# Side-chain changes at a nanobody interface with RlpA

Target, the endolytic peptidoglycan transglycosylase RlpA: MLKLFTAIAAIAVASFNPSASSAGTMLASWYGPDFHGRTTANGETYNMYGLTAAHKTLPFGTKLRVCYKSCVDVRINDRGPFIGARELDLSYGAAQAVGLIDPGVASLSVTYLN

Starting nanobody: QVQLQESGGGLVQAGGSLRVSCAASGRTISKFNTAWFRQAPGKEREFLAAMLFTGKTYYGDSVRGRFTISRDYAKNSVDLQLDGLRPEDTAVYYCAATSRGGGYYSPEEYAYWGQGTQVTVSS

Backbone model:
């Protein structure tokens, strides 16, 4: 009876070591309103005000913490960018949240959350 | 799927003004990030001004304070007012549009381009 609660607590503690060692940088930009309401590569409707991102190869549903002037968590639901050395395209809402709009392109700190 | 057409170029004396216009067809221009570039013979394309779909503007250093980007919703156009023109402003002026936010300053960011309008500034 008592051992079930101890195992759950231990699992939660173990998963809290995310090996932020998976943290790195990605050269990122964002994409705008012409795509709003269109179908993303994973079949969802692109909501530009949401907190999503496009990546060339990361599995759909991957969650990233991205940081520039501030941090926000995004979920991969789309493919791209296919321009130069770019690695990540944020939704407009996510780009707004981290302060990426003005620079347009910047290296973001990235931590994998799942 | 958006087509862009520039107009308003011509010959003007130094110190003069022109207004170049970029009319869009097929799509509403205010749903795009837009920019103006210019290219003189033998030179690379130079960034002049950008306007995001939000209306926020950015200017190249060589033209800040002299050129003004604006939108005309009735004409479905993005316009560039060219003031204080100098002979070195002589170039073909290009309008560009994209659905992406990226490097507003870089021509490779833009998917849609007009054919250009010639501006010639005489001394």
């Amino acid at each position: 009876m008592l051992k079930l609660f101890t195992a759950i607590a231990a699992i939660a503690v173990a998963s809290f070591n995310p090996s932020a060692s998976s943290a790195g940088t990605m050269l990122a930009s964002w994409y705008g309103p012409d795509f709003h309401g269109r179908t993303t590569a994973n079949g969802e409707t692109y909501n530009m005000y949401g907190l999503t991102a496009a990546h060339k190869t990361l599995p759909f549903g991957t969650k990233l913490r991205v940081c520039y002037k501030s941090c926000v968590d995004v979920r991969i639901n789309d493919r791209g960018p296919f321009i130069g050395a770019r690695e990540l395209d944020l939704s407009y809402g996510a780009a707004q949240a981290v302060g990426l709009i003005d620079p347009g392109v910047a290296s973001l700190s990235v931590t994998y959350l799942n | 799927q958006v087509q862009l057409q520039e107009s308003g170029g011509g010959l003007v004396q130094a110190g003069g003004s022109l207004r170049v216009s970029c009319a869009a067809s097929g799509r509403t221009i205010s749903k795009f990030n837009t920019a103006w570039f210019r290219q003189a013979p033998g030179k690379e394309r130079e960034f002049l001004a950008a306007m995001l779909f939000t209306g926020k503007t950015y200017y190249g250093d060589s033209v800040r304070g002299r050129f003004t980007i604006s939108r005309d919703y009735a004409k479905n156009s993005v316009d560039l007012q060219l003031d204080g023109l100098r002979p070195e402003d002589t170039a073909v002026y290009y309008c560009a549009a994209t659905s992406r936010g990226g490097g507003y300053y870089s021509p490779e960011e833009y998917a849609y381009w007009g054919q250009g309008t010639q501006v010639t500034v005489s001394s």

The site on RlpA comprised an aromatic-rich stretch from S29 to F35, the charged R38, R86 and D89, a patch including M48 and Y92, and a loop from I101 to V105. The starting nanobody ran CDR3 along the aromatic stretch, making backbone hydrogen bonds to target W30 and G32, with CDR1 beside target D34 and CDR2 against the M48/Y92 patch.

Numbering is sequential along each chain, not by an antibody scheme. All structures and binding outcomes were computed, and none was checked by experiment. Each mutant was compared with the reference, the best design up to that point.

## 1. Y104F

Y104, in CDR3, only grazed target D102 and P103. Removing its hydroxyl was predicted to impair binding. The phenylalanine still brushed target D102, so the contacts explained little, though a polar tip may suit this partly acidic loop.

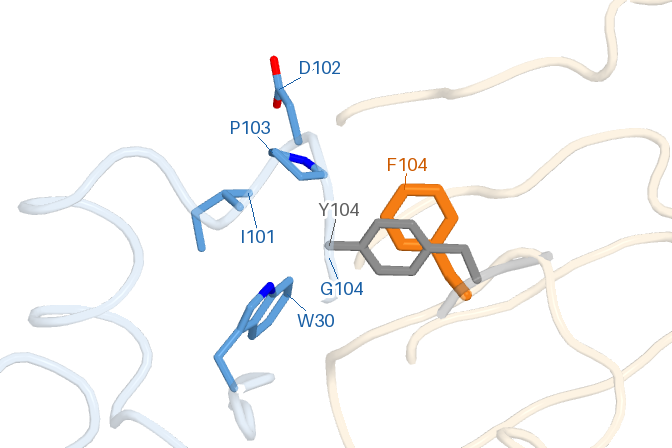
Y104F near target W30 and I101–G104, with the old side chain gray, the new one orange and target residues blue. The close-ups each come from a single predicted structure, whose polar contacts are dashed; the text counts only contacts that most of the models share.

## 2. Y104S

The same lightly engaged tyrosine became serine, and computed binding went down. S104 made no lasting contact. Binder G101 gained a backbone hydrogen bond to target R86, while binder S99 lost its bond to target D34. Together, the two mutants suggested that this position needed both the ring's reach and the hydroxyl.

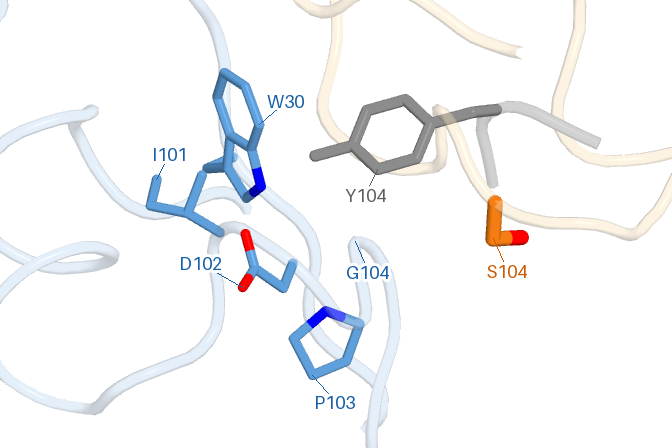
Y104S beside target W30 and I101–G104.

## 3. S99E

S99, in CDR3, shared a backbone hydrogen bond with target G32, hydrogen-bonded to D34 and packed against D34 and F35. The glutamate mutant underperformed in silico. It kept the backbone bond and packing, but replaced the bond to D34 with a close, probably repulsive, approach of two carboxylates.

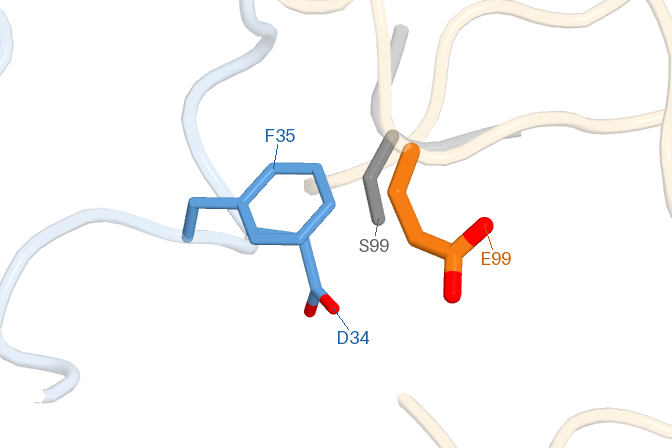
S99E with target D34 and F35.

## 4. G102Y

G102 of CDR3 lay lightly against target S29, W30, R86, G104 and V105. With tyrosine here, the nanobody was predicted to bind worse. Yet Y102 packed on target S29 and I83 and made a backbone hydrogen bond with W30, while binder Y104 engaged target D102. These gains left the result unexplained; perhaps the loop needed glycine's conformational freedom.

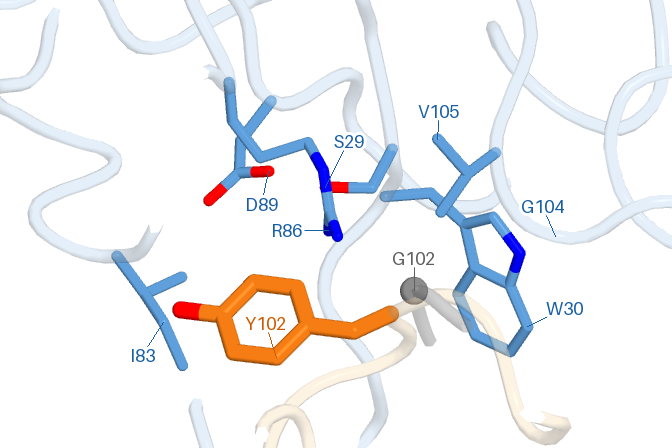
G102Y among target S29, W30, I83, R86 and V105.

## 5. S99G

This change removed the serine side chain that had touched target D34 and F35. Computed binding went up. G99 itself barely met the target, but binder R100 now packed on target F35, and binder Y104 hydrogen-bonded to the backbone of target D102. A smaller, more flexible residue probably let its neighbors settle. S99G was carried forward.

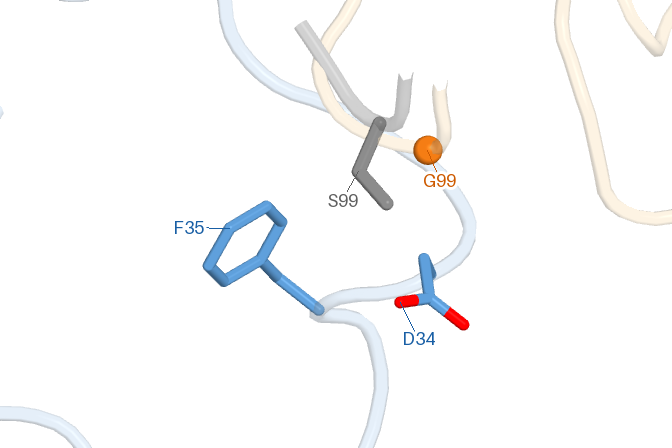
S99G next to target D34 and F35.

## 6. R100Y

R100, in CDR3, packed on target F35 and formed a salt bridge with D89. Tyrosine was predicted to impair binding. It packed on target Y31 and F35, but the salt bridge was gone, as was the bond from binder Y104 to target D102. Aromatic packing apparently did not cover those losses here.

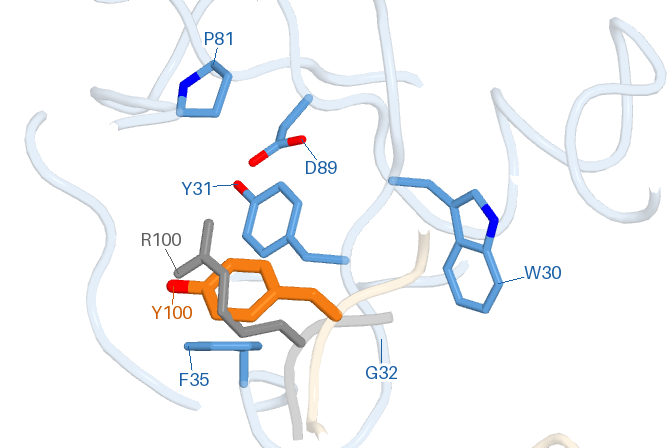
R100Y with target Y31, F35 and D89.

## 7. K56Q+E109S

Both old residues made salt bridges, K56 of CDR2 with target D102 and E109 of CDR3 with target R86. Computed binding fell sharply. Q56 had no stable contact, and S109 made only a hydrogen bond to R86. Lost charge pairing was the likely cause, though the cost could not be divided between the changes.

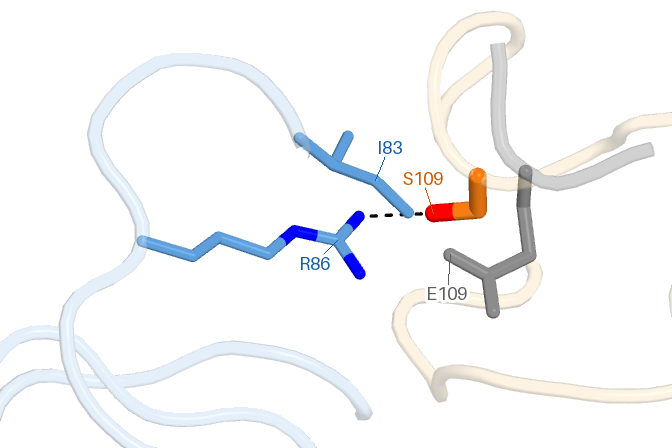
The E109S change with target I83 and R86.

## 8. G99R

The binder's G99 skimmed target G32 through F35. Its arginine mutant underperformed badly in silico. R99 packed on target D34 and formed a salt bridge with it, but also approached the positive R38, and binder R100 lost its packing on target F35. Bulk and repulsion probably outweighed the new ion pair.

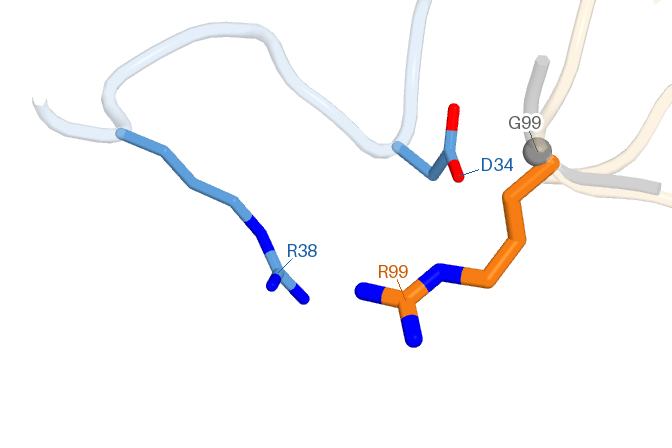
G99R with target D34 and R38.

## 9. R100Y+G103Y

In the reference, binder R100 contacted target F35 and D89, while binder G103 grazed target R86, G104 and V105. The double mutant outperformed it in silico, and both changes were kept.

Y100 packed on target Y31 and F35, and Y103 on target V105. Binder K31 gained packing on target P33 and D34, and binder Y58 traded packing on target D102 for a bond to its backbone. Since R100Y alone had underperformed, G103Y made the difference in this pairing, plausibly by covering the hydrophobic valine. It was never tested alone.

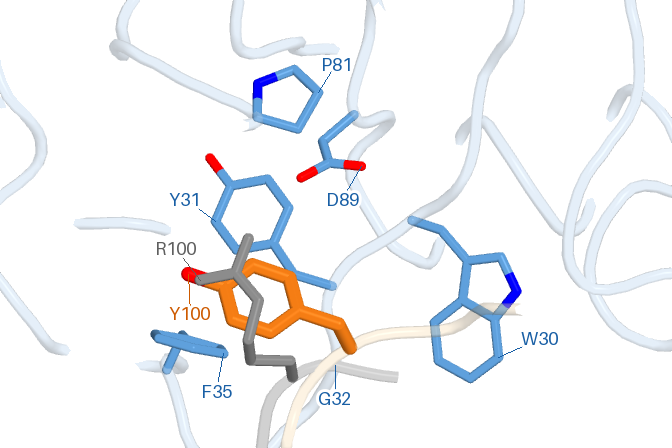
The R100Y change with target Y31, F35 and D89.

## 10. A111D

A111, late in CDR3, had no persistent contact with RlpA. Aspartate was predicted to improve binding and joined the reference. D111 made no persistent contact either, so any effect was presumably indirect, perhaps through loop shape or overall charge.

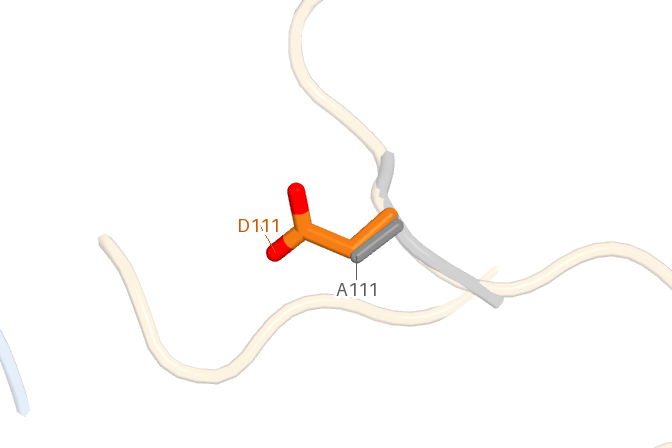
A111D, with no target residue close enough to be drawn.

## 11. G102V

By now the backbone of binder G102 hydrogen-bonded to target S29. With valine, computed binding went down. V102 lacked that bond and only brushed target P103, G104 and V105. As with tyrosine, a side chain may have restricted a backbone shape that glycine adopted easily.

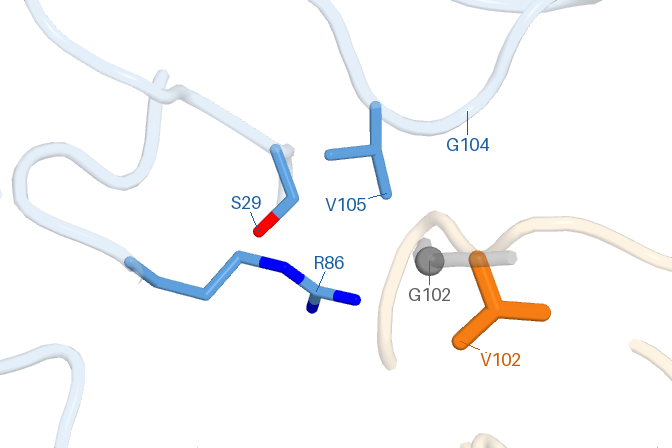
G102V near target S29, R86, G104 and V105.

## 12. G101Y

G101 of CDR3 shared a backbone hydrogen bond with target W30. The tyrosine mutant was predicted to bind much worse. It kept that bond and added packing on target W30, Y31 and G32, but binder G102 lost its bond to target S29. Accommodating the ring probably shifted the adjacent backbone.

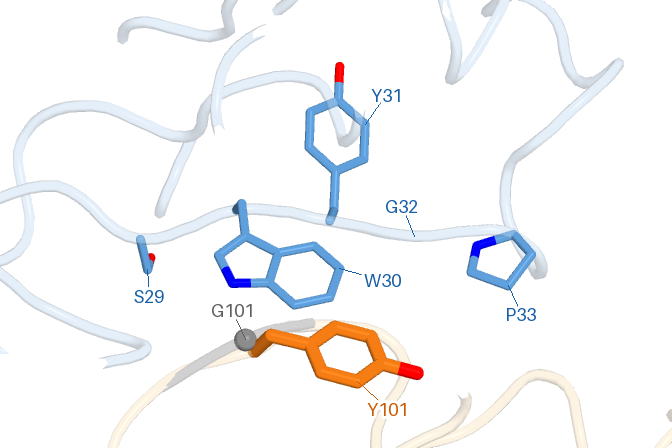
Binder change G101Y along target S29–P33.

## 13. Y58N

Y58, in CDR2, hydrogen-bonded to target D102. Asparagine left computed binding essentially unchanged, and the reference kept its tyrosine. The shorter side chain made no steady contact, suggesting that this bond contributed little.

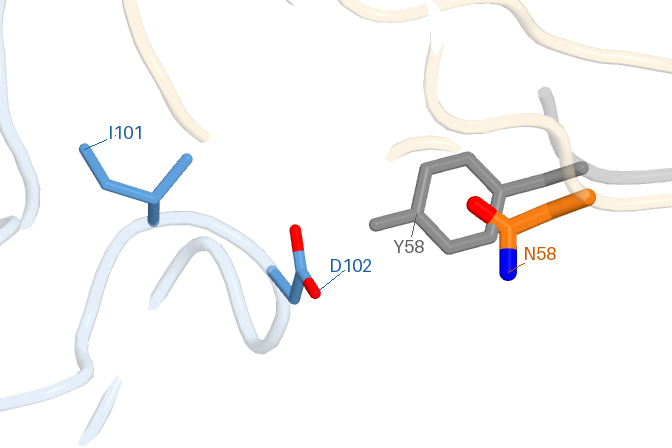
Y58N beside target I101 and D102.

## 14. G99N+Y100R

Binder G99 now shared a backbone hydrogen bond with target G32, and binder Y100 packed on target Y31 and F35. Changing both was predicted to impair binding severely.

N99 kept the backbone bond, hydrogen-bonded to target D34 and packed on D34 and F35. R100 packed on target Y31 and restored the D89 salt bridge. However, the bond from binder G102 to target S29 disappeared. The loop may have been displaced, but neither change could be singled out.

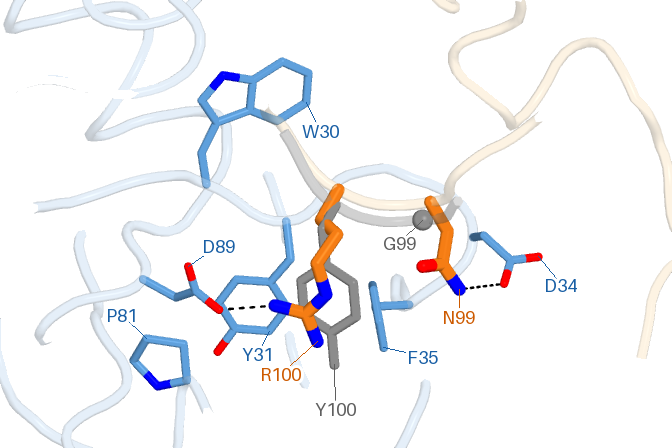
G99N+Y100R with target Y31, D34, F35 and D89.

## 15. Y103I

Y103 of CDR3 packed on target V105. With isoleucine, computed binding dropped steeply. I103 only grazed target P103 and V105; binder G101 gained a backbone bond to target R86, while binder G102 lost its bond to S29. Hydrophobicity alone seemed insufficient, and the long, flat ring probably helped position the loop.

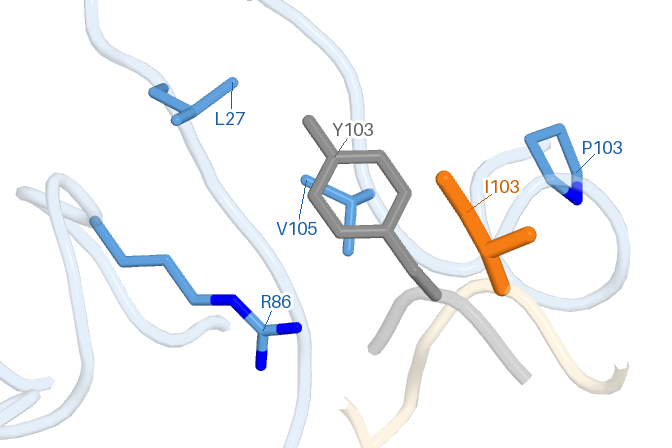
Y103I near target L27, R86, P103 and V105.

## 16. Y100L

The binder's Y100 lay against target Y31 and F35. Leucine underperformed by a wide margin in silico. It packed on the same two rings, yet the bond from binder G102 to target S29 was again missing. Tyrosine's shape may have held the loop in a way that leucine could not.

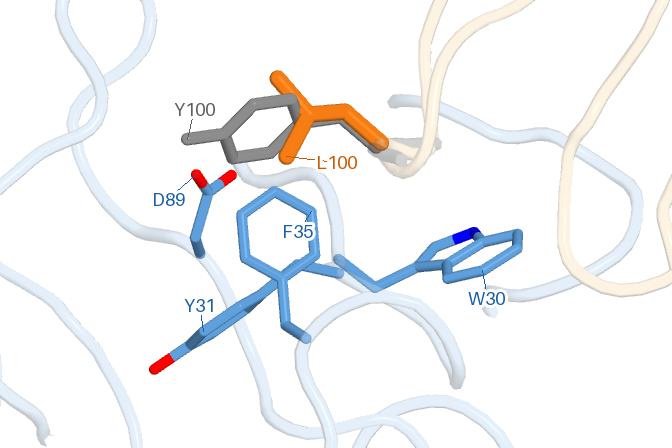
Y100L with target W30, Y31, F35 and D89.

## What RlpA wants from a binder

The best design carried S99G+R100Y+G103Y+A111D and was predicted to bind far better than the starting nanobody.

Final sequence: QVQLQESGGGLVQAGGSLRVSCAASGRTISKFNTAWFRQAPGKEREFLAAMLFTGKTYYGDSVRGRFTISRDYAKNSVDLQLDGLRPEDTAVYYCAATGYGGYYYSPEEYDYWGQGTQVTVSS

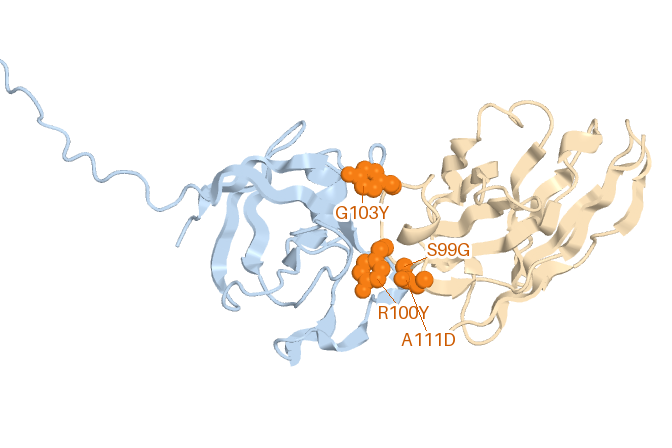
The final complex, with the target pale blue, the binder pale orange and side chains that differ from the start as orange spheres.

The predictions favored a CDR3 whose backbone lay close along the target, with glycines at binder 99, 101 and 102 hydrogen-bonding to target G32, W30 and S29, respectively. Tyrosines supplied the side-chain contacts. Binder Y100, favored only alongside Y103, packed on target Y31 and F35, and Y103 covered target V105. Binder Y104 hydrogen-bonded to target W30 and the I101 backbone and packed on target G104.

Around this core, binder F53 packed on target W30, P33, M48 and Y92, while binder R27, K31 and F32 met target D34, although none of these was varied. The predictions also favored keeping binder K56 and E109, tested only as a pair, and aspartate at 111 for reasons the contacts did not show. Binder 58 tolerated asparagine.

The changes to avoid, by these predictions, were side chains at the three glycines, even ones that added contacts, aliphatic substitutes for binder Y100 or Y103, and loss of either ring or hydroxyl at binder Y104. Losing the backbone bond to target S29 repeatedly accompanied weaker computed binding.